# A Minibinder Against Aec32

A tyrosine on a strand of the bacterial protein Aec32 serves this binding site in two ways: its backbone pairs with a strand of the binder, and nonpolar binder side chains gather around it. The binder is a largely helical protein of 84 residues. Every structure and every effect on binding described here is computed, not measured.

Target sequence: MANPVYLTLNGELQGLISSGCSSMPSIGNKAQIAHQDQIMVTSLSHGLSRAQNVNHQELTITKPVDKSSPLLGKAISENECLTCDFVFYRTNRFGINEPYYKLKLANARLSNIGLTVPHTINDSPGQAEESVSFTYESINWEHSVAGTSAYSLWSERIF

Starting binder: STPYDLMIENGLSYRDARAVLRAFAREARPGRVFVFDGEDARREKREMRRLYLRAARRVRRRRGIRNFSDADFRRVVDRFLRDN

In silico complex, binder last:
């Protein structure tokens, strides 16, 4: 199994939205005690493109249905200002799972939530999951092992 | 932690922190990416500090912010740059 990304998600209105999200009651056998208050991220897609200037793209994740799912419904309905702290992990040469990359969004907003339940008879191994998309006003990248980082602002984004 | 997070952590309101971030985005020009690596890192950090503090001072004056001084904004950006 590849290493998940973990998300700490704070909202201006609701506080720590990711609280308990990787607990046993929240995601069942996927639970991870070391990440109990983080959202388990099963995929992440983000990009920058350039024509004249850098164009930021929305950041989209997939996640299991978890304790945050109803709270994200409120967050998108209220256009809640969010802070996203993503930590990426890899297995080192000793077989130990280590954090190595961080991606942080500030003043972020939910732009989309999609829920998919695979066909329960024809696609029996599939489980319900959500896609969640964020816009943001700033992004910070850090490779915590190599010691490099960068910071950028999505200046066309007006709230 | 980003400058936004650090402003909130140190007691600036969400509304005022957003105003500073937006003013900073205008100062930094569209599509500006600050890269903190190698010899250019010191130049990049100096430039980011300059633009952030200019934006913060303008917002502080425009909005009448009295519970967050110019020194407080400097501590925020210096903390961010030290950590990056």

That tyrosine is the target's Tyr151, and binder residues Pro3, Phe24, Met48 and Phe80 surround it. The binder's Phe34 and Phe36 make backbone hydrogen bonds with the target's Tyr151 and Ser149, respectively, while its second helix runs from the target's Glu12 toward Leu153. The starting binder is the first running best.

## The amino-terminal helices and the paired strand

Trial 1. Our model suggests that Thr2Ser + Tyr14Phe has little effect on recognition of the target. The binder's Thr2 rests against the target's Lys104, whereas serine only grazes Ala106. On the second helix, phenylalanine keeps the tyrosine's contact with the target's Glu12, so the hydroxyl appears dispensable. Neither mutation is kept.

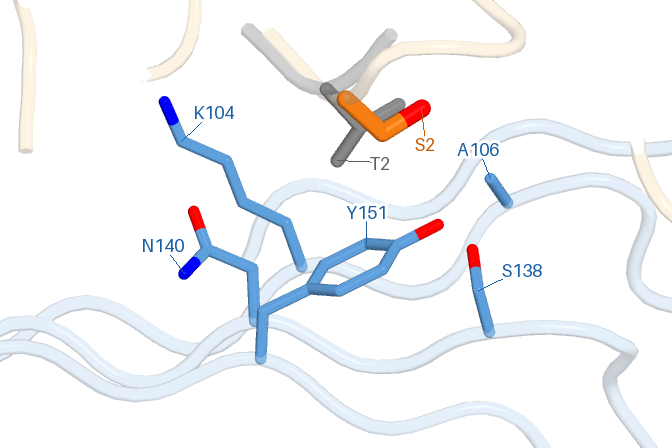
Thr2Ser near the target's Lys104 and Ala106, with the old side chain gray, the new one orange and target residues blue. In every panel, a dashed line is a polar contact in that particular model; some don't hold up in repeat predictions, and the text doesn't count them.

Trial 2. The predicted consequence of Phe34Asp + Asp37Glu is weakened binding. Binder Phe34 pairs with the target's Tyr151 and loop residue Asp37 touches the target's Thr148, but the variant cannot be placed reliably. Aspartate generally suits strands poorly and may disturb the pairing, although either mutation could be responsible.

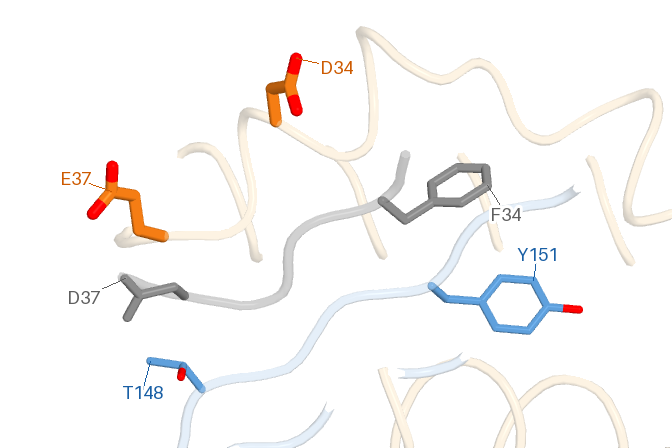
Phe34Asp + Asp37Glu, laid onto the earlier pose beside the target's Thr148 and Tyr151.

Trial 3. The computed affinity of the Pro3Phe + Phe34Gly variant, set against the running best, comes out behind. Both original residues meet the target's Tyr151, and the variant has no dependable binding position. Glycine may loosen the strand, or a bulky ring on the first helix may crowd the tyrosine.

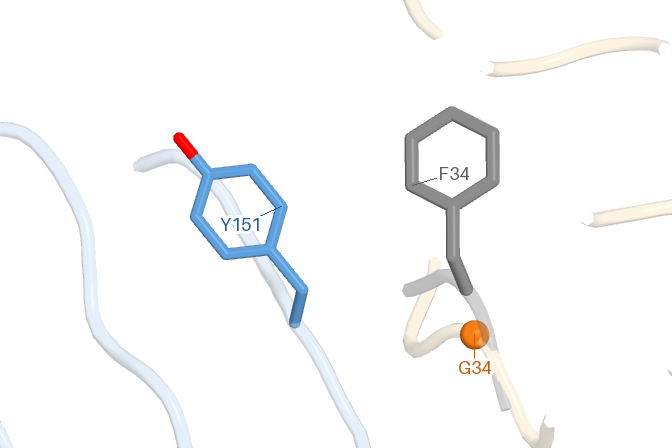
Phe34Gly, superimposed on the earlier pose next to the target's Tyr151.

Trial 4. If the binder is given Tyr14Trp, it is predicted to bind the target better. Tyrosine touches only the target's Glu12, while tryptophan also reaches Asn10, Gly11, Cys81, Leu82 and Thr83. The broader ring plausibly buries more surface. Nearby, binder Tyr4 gains contact with the target's Thr83 and binder Arg18 with Cys81, although binder Asp5 trades its hydrogen bond to Thr83 for simple contact. This variant becomes the running best.

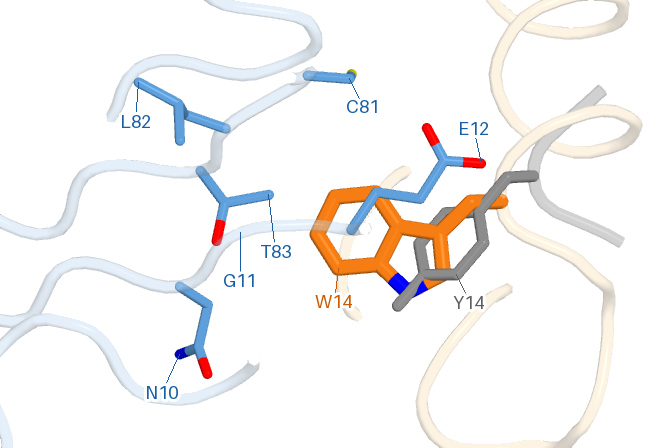
Tyr14Trp with the target's Asn10 to Glu12 and Cys81 to Thr83.

Trial 5. Modelled binding with Ser1Trp + Phe34Met worsens greatly. The binder's terminal Ser1 only brushes the target's Lys104, whereas Phe34 both pairs with and leans against the target's Tyr151. No trustworthy complex emerges for the variant. Suspicion again falls on the loss of Phe34, though that change is not isolated.

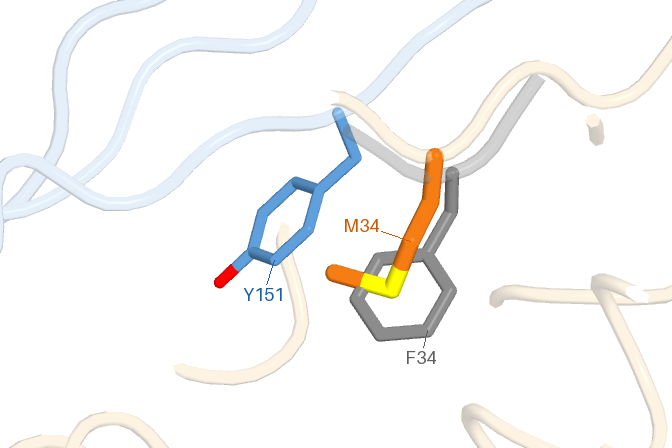
Phe34Met beside the target's Tyr151.

## The second helix and the strand's far end

Trial 6. Our model suggests that Phe24Met leaves recognition of the target about the same. Phenylalanine touches the target's Tyr151 and Leu153, and methionine retains only Leu153. A flexible nonpolar side chain seems sufficient here, but the running best is unchanged.

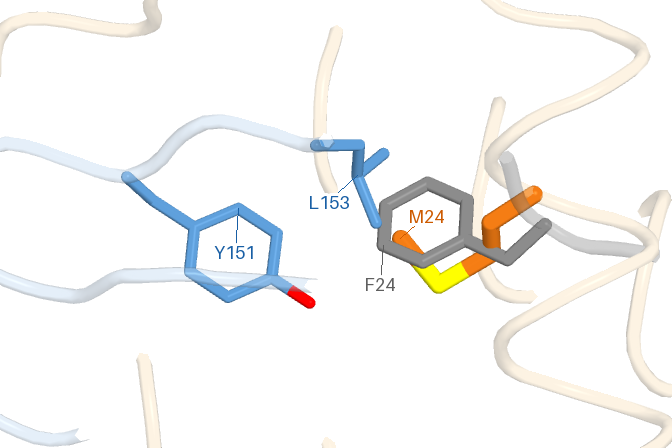
Phe24Met with the target's Tyr151 and Leu153.

Trial 7. The expected consequence of Arg18His is weakened binding. Arginine forms a salt bridge with the target's Glu12 and lies along Cys81 and Asn107. The shorter, mostly neutral histidine instead hydrogen-bonds to the target's Glu137, and binder Tyr4 and Asp5 lose touch with the target's Thr83. Arginine's reach and charge apparently outweigh any repulsion from the target's nearby Arg109, and it stays.

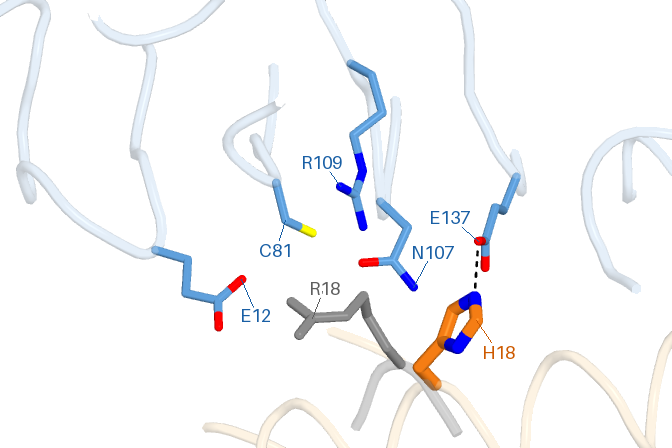
Arg18His among the target's Glu12, Cys81, Asn107, Arg109 and Glu137.

Trial 8. The predicted affinity of the Phe36Tyr + Asp37Ser variant comes out behind that of the running best. Tyrosine keeps the backbone hydrogen bond to the target's Ser149 but no longer nestles against it, while serine preserves the contact with the target's Thr148. Binder Leu21 and Phe80 also lose the target's Ala106 and Asn140, respectively. Looser packing may explain the decline, which cannot be assigned to either mutation.

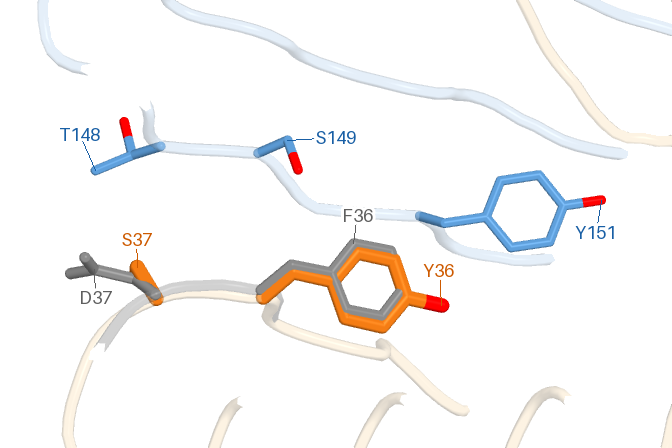
Phe36Tyr + Asp37Ser alongside the target's Thr148, Ser149 and Tyr151.

## The rim of the site

Trial 9. If the binder is given Trp14Asn, it is expected to bind about as well as before. Of the target patch under the tryptophan, asparagine touches only Glu12, and elsewhere binder Pro30 gains contact with the target's Asn53. The contacts do not explain why so much packing is lost so cheaply. Trp14 stays.

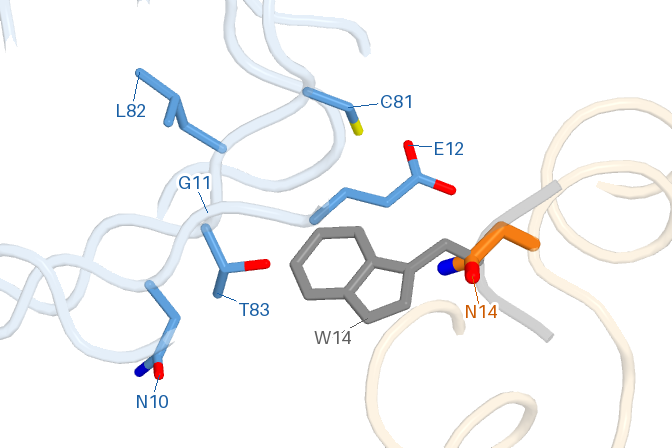
Trp14Asn facing the target's Asn10 to Glu12 and Cys81 to Thr83.

Trial 10. Predicted binding with Tyr4Trp + Pro30Lys improves. On the first helix, tryptophan keeps the tyrosine's contacts with the target's Thr83 and Ala106 and extends to Cys81. In the binder's loop, proline scarcely reaches the target, whereas lysine lies against the target's Asn53 and forms a salt bridge with Glu156. Added burial, charge pairing or both could account for the gain. Both mutations carry forward.

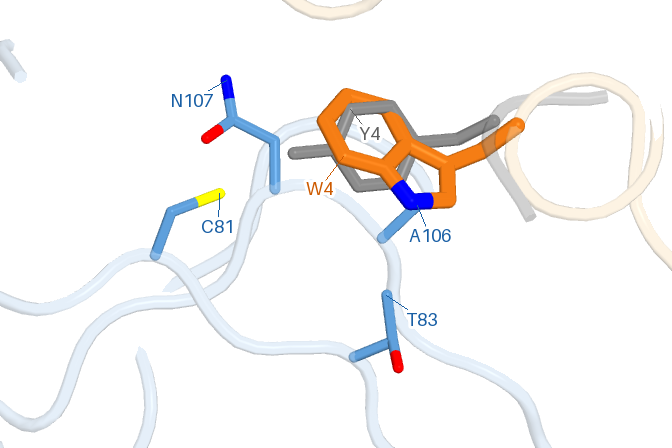
Tyr4Trp with the target's Cys81, Thr83, Ala106 and Asn107.

Trial 11. Our model suggests that Phe24Met + Asn84His enhances recognition of the target. Methionine again keeps the target's Leu153 and gives up Tyr151. At the binder's carboxyl terminus, histidine exchanges asparagine's hydrogen bonding with the target's Ser149 for a bond to Glu142, while still touching Ser149. Trial 6 makes histidine the likelier contributor, but that comparison comes from a different background. Both mutations enter the running best.

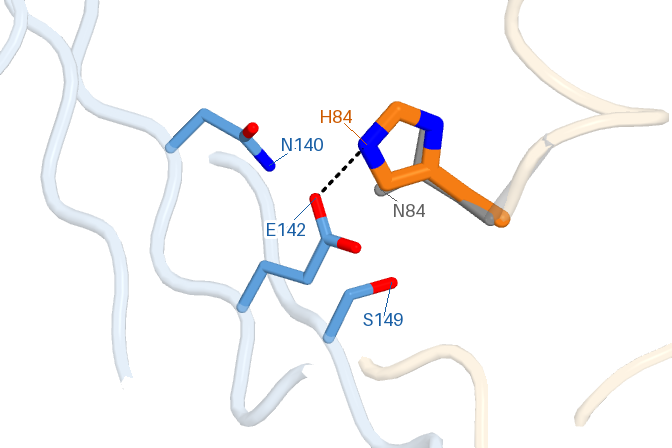
Asn84His near the target's Asn140, Glu142 and Ser149.

## The central face and its neighbours

Trial 12. The computed consequence of Leu21His is greatly weakened binding. From the middle of the second helix, leucine fits against the target's Ala106, Glu137 and Ser138. Histidine hydrogen-bonds to the backbone of Glu137 but leaves Ala106, and binder Ala25 loses the target's Glu137 and Leu153. The new polar bond seems a poor exchange for a close nonpolar fit.

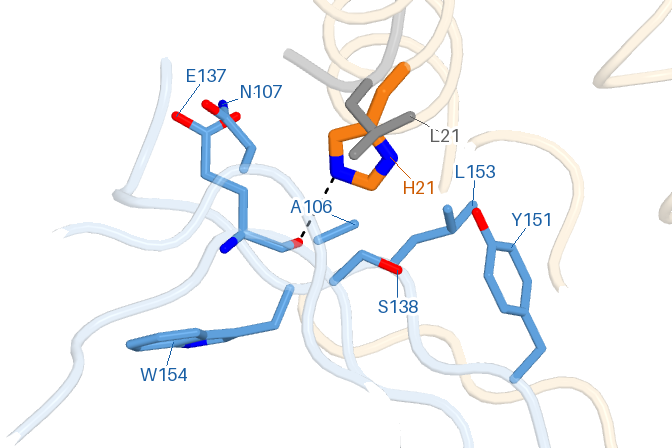
Leu21His among the target's Ala106, Glu137, Ser138 and Leu153.

Trial 13. The modelled affinity of the Phe34Ile + Phe80Thr variant, set against the running best, comes out far behind. Both phenylalanines meet the target's Tyr151, one from the strand and one from the fourth helix, and the variant's placement is uncertain. Isoleucine favors strands, so the cause may lie in the loss of either ring rather than in strand preference.

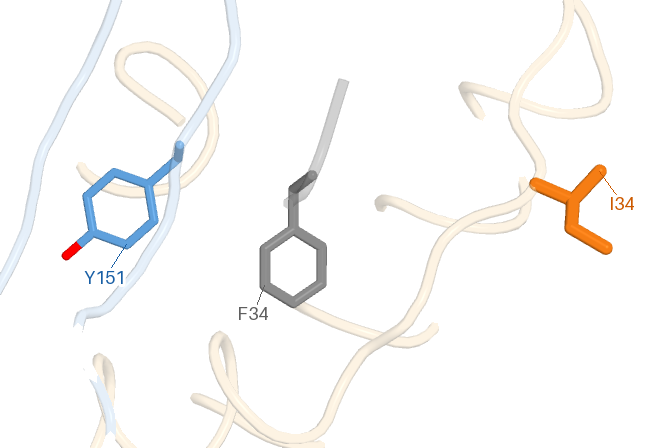
Phe34Ile, overlaid on the earlier pose beside the target's Tyr151.

Trial 14. If the binder is now given Trp14Asn, it is predicted to bind far worse. Asparagine hydrogen-bonds to the target's Glu12 but abandons the rest of the tryptophan's patch. Binder Trp4 also loses the target's Thr83, and binder Arg18 loses Cys81. Because the same mutation is neutral in trial 9, its cost depends on the background, perhaps because Trp4 and Trp14 now support each other on a shared surface.

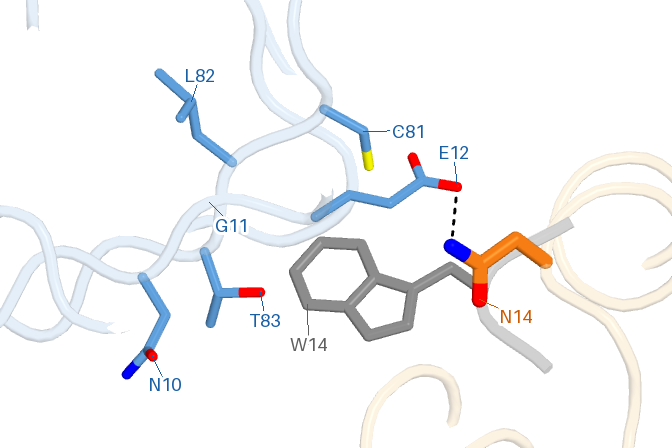
Trp14Asn with the target's Glu12, Cys81, Thr83 and their neighbours.

Trial 15. Computed binding with Arg22Val + Val33Lys worsens sharply. Binder Arg22 touches the target's Phe159, and binder Val33, just before the strand, touches Ser152. The variant yields no reliable arrangement from which to read new contacts. Valine may destabilize the helix, or lysine may unsettle the entry to the strand.

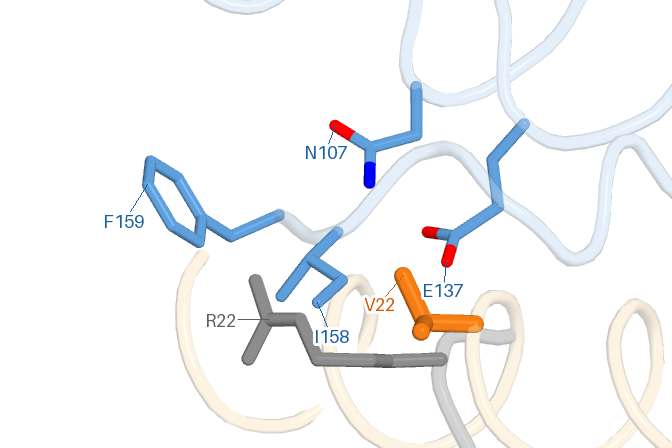
Arg22Val, laid onto the earlier pose near the target's Glu137, Ile158 and Phe159.

Trial 16. Our model suggests that Ala25Leu + Arg32Lys severely hinders recognition of the target. The binder's small Ala25 sits against the target's Glu137, Leu153 and Ser155, and its loop residue Arg32 makes a backbone hydrogen bond to the target's Ser152. The variant cannot be positioned with confidence. Crowding by leucine is plausible, though lysine may contribute.

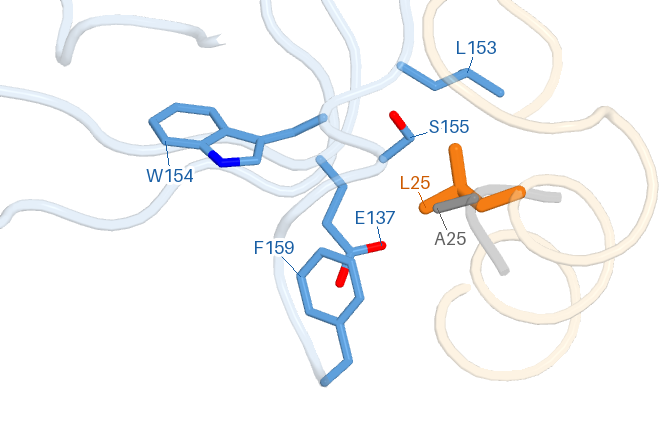
Ala25Leu with the target's Glu137, Leu153 and Ser155.

## The whole interface

The best design is that of trial 11. It carries Tyr4Trp + Tyr14Trp + Phe24Met + Pro30Lys + Asn84His and is predicted to bind far better than the start, with a confidently modelled interface.

Final binder: STPWDLMIENGLSWRDARAVLRAMAREARKGRVFVFDGEDARREKREMRRLYLRAARRVRRRRGIRNFSDADFRRVVDRFLRDH

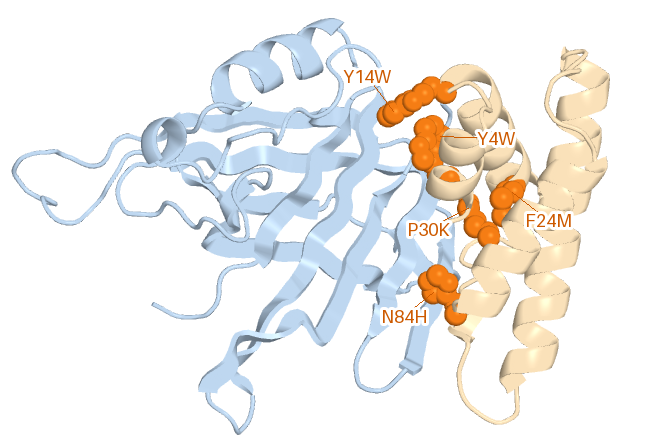
The final complex, with the target pale blue, the binder pale orange and side chains that differ from the start as orange spheres.

The predictions favor a binder strand paired with the target's Ser149 and Tyr151, with phenylalanine at binder positions 34 and 36 and nonpolar residues such as Pro3 and Phe80 around the tyrosine. They favor broad aromatic rings at positions 4 and 14, covering the target's Cys81 and Thr83. Along the second helix, they prefer a long cation at 18 to reach the target's Glu12, leucine at 21 and probably a small residue at 25, while 24 accepts phenylalanine or methionine. At the rim, binder Lys30 and His84 complement the target's Glu156 and Glu142, although neither is tested alone.

The clearest changes to avoid are histidine at 18 or 21 and, in the final background, asparagine at 14. Every variant that replaces Phe34 also fares worse, as do those altering positions 32, 33, 36 or 37. Each of these carries a second mutation, but together they favor leaving the strand and its flanks intact.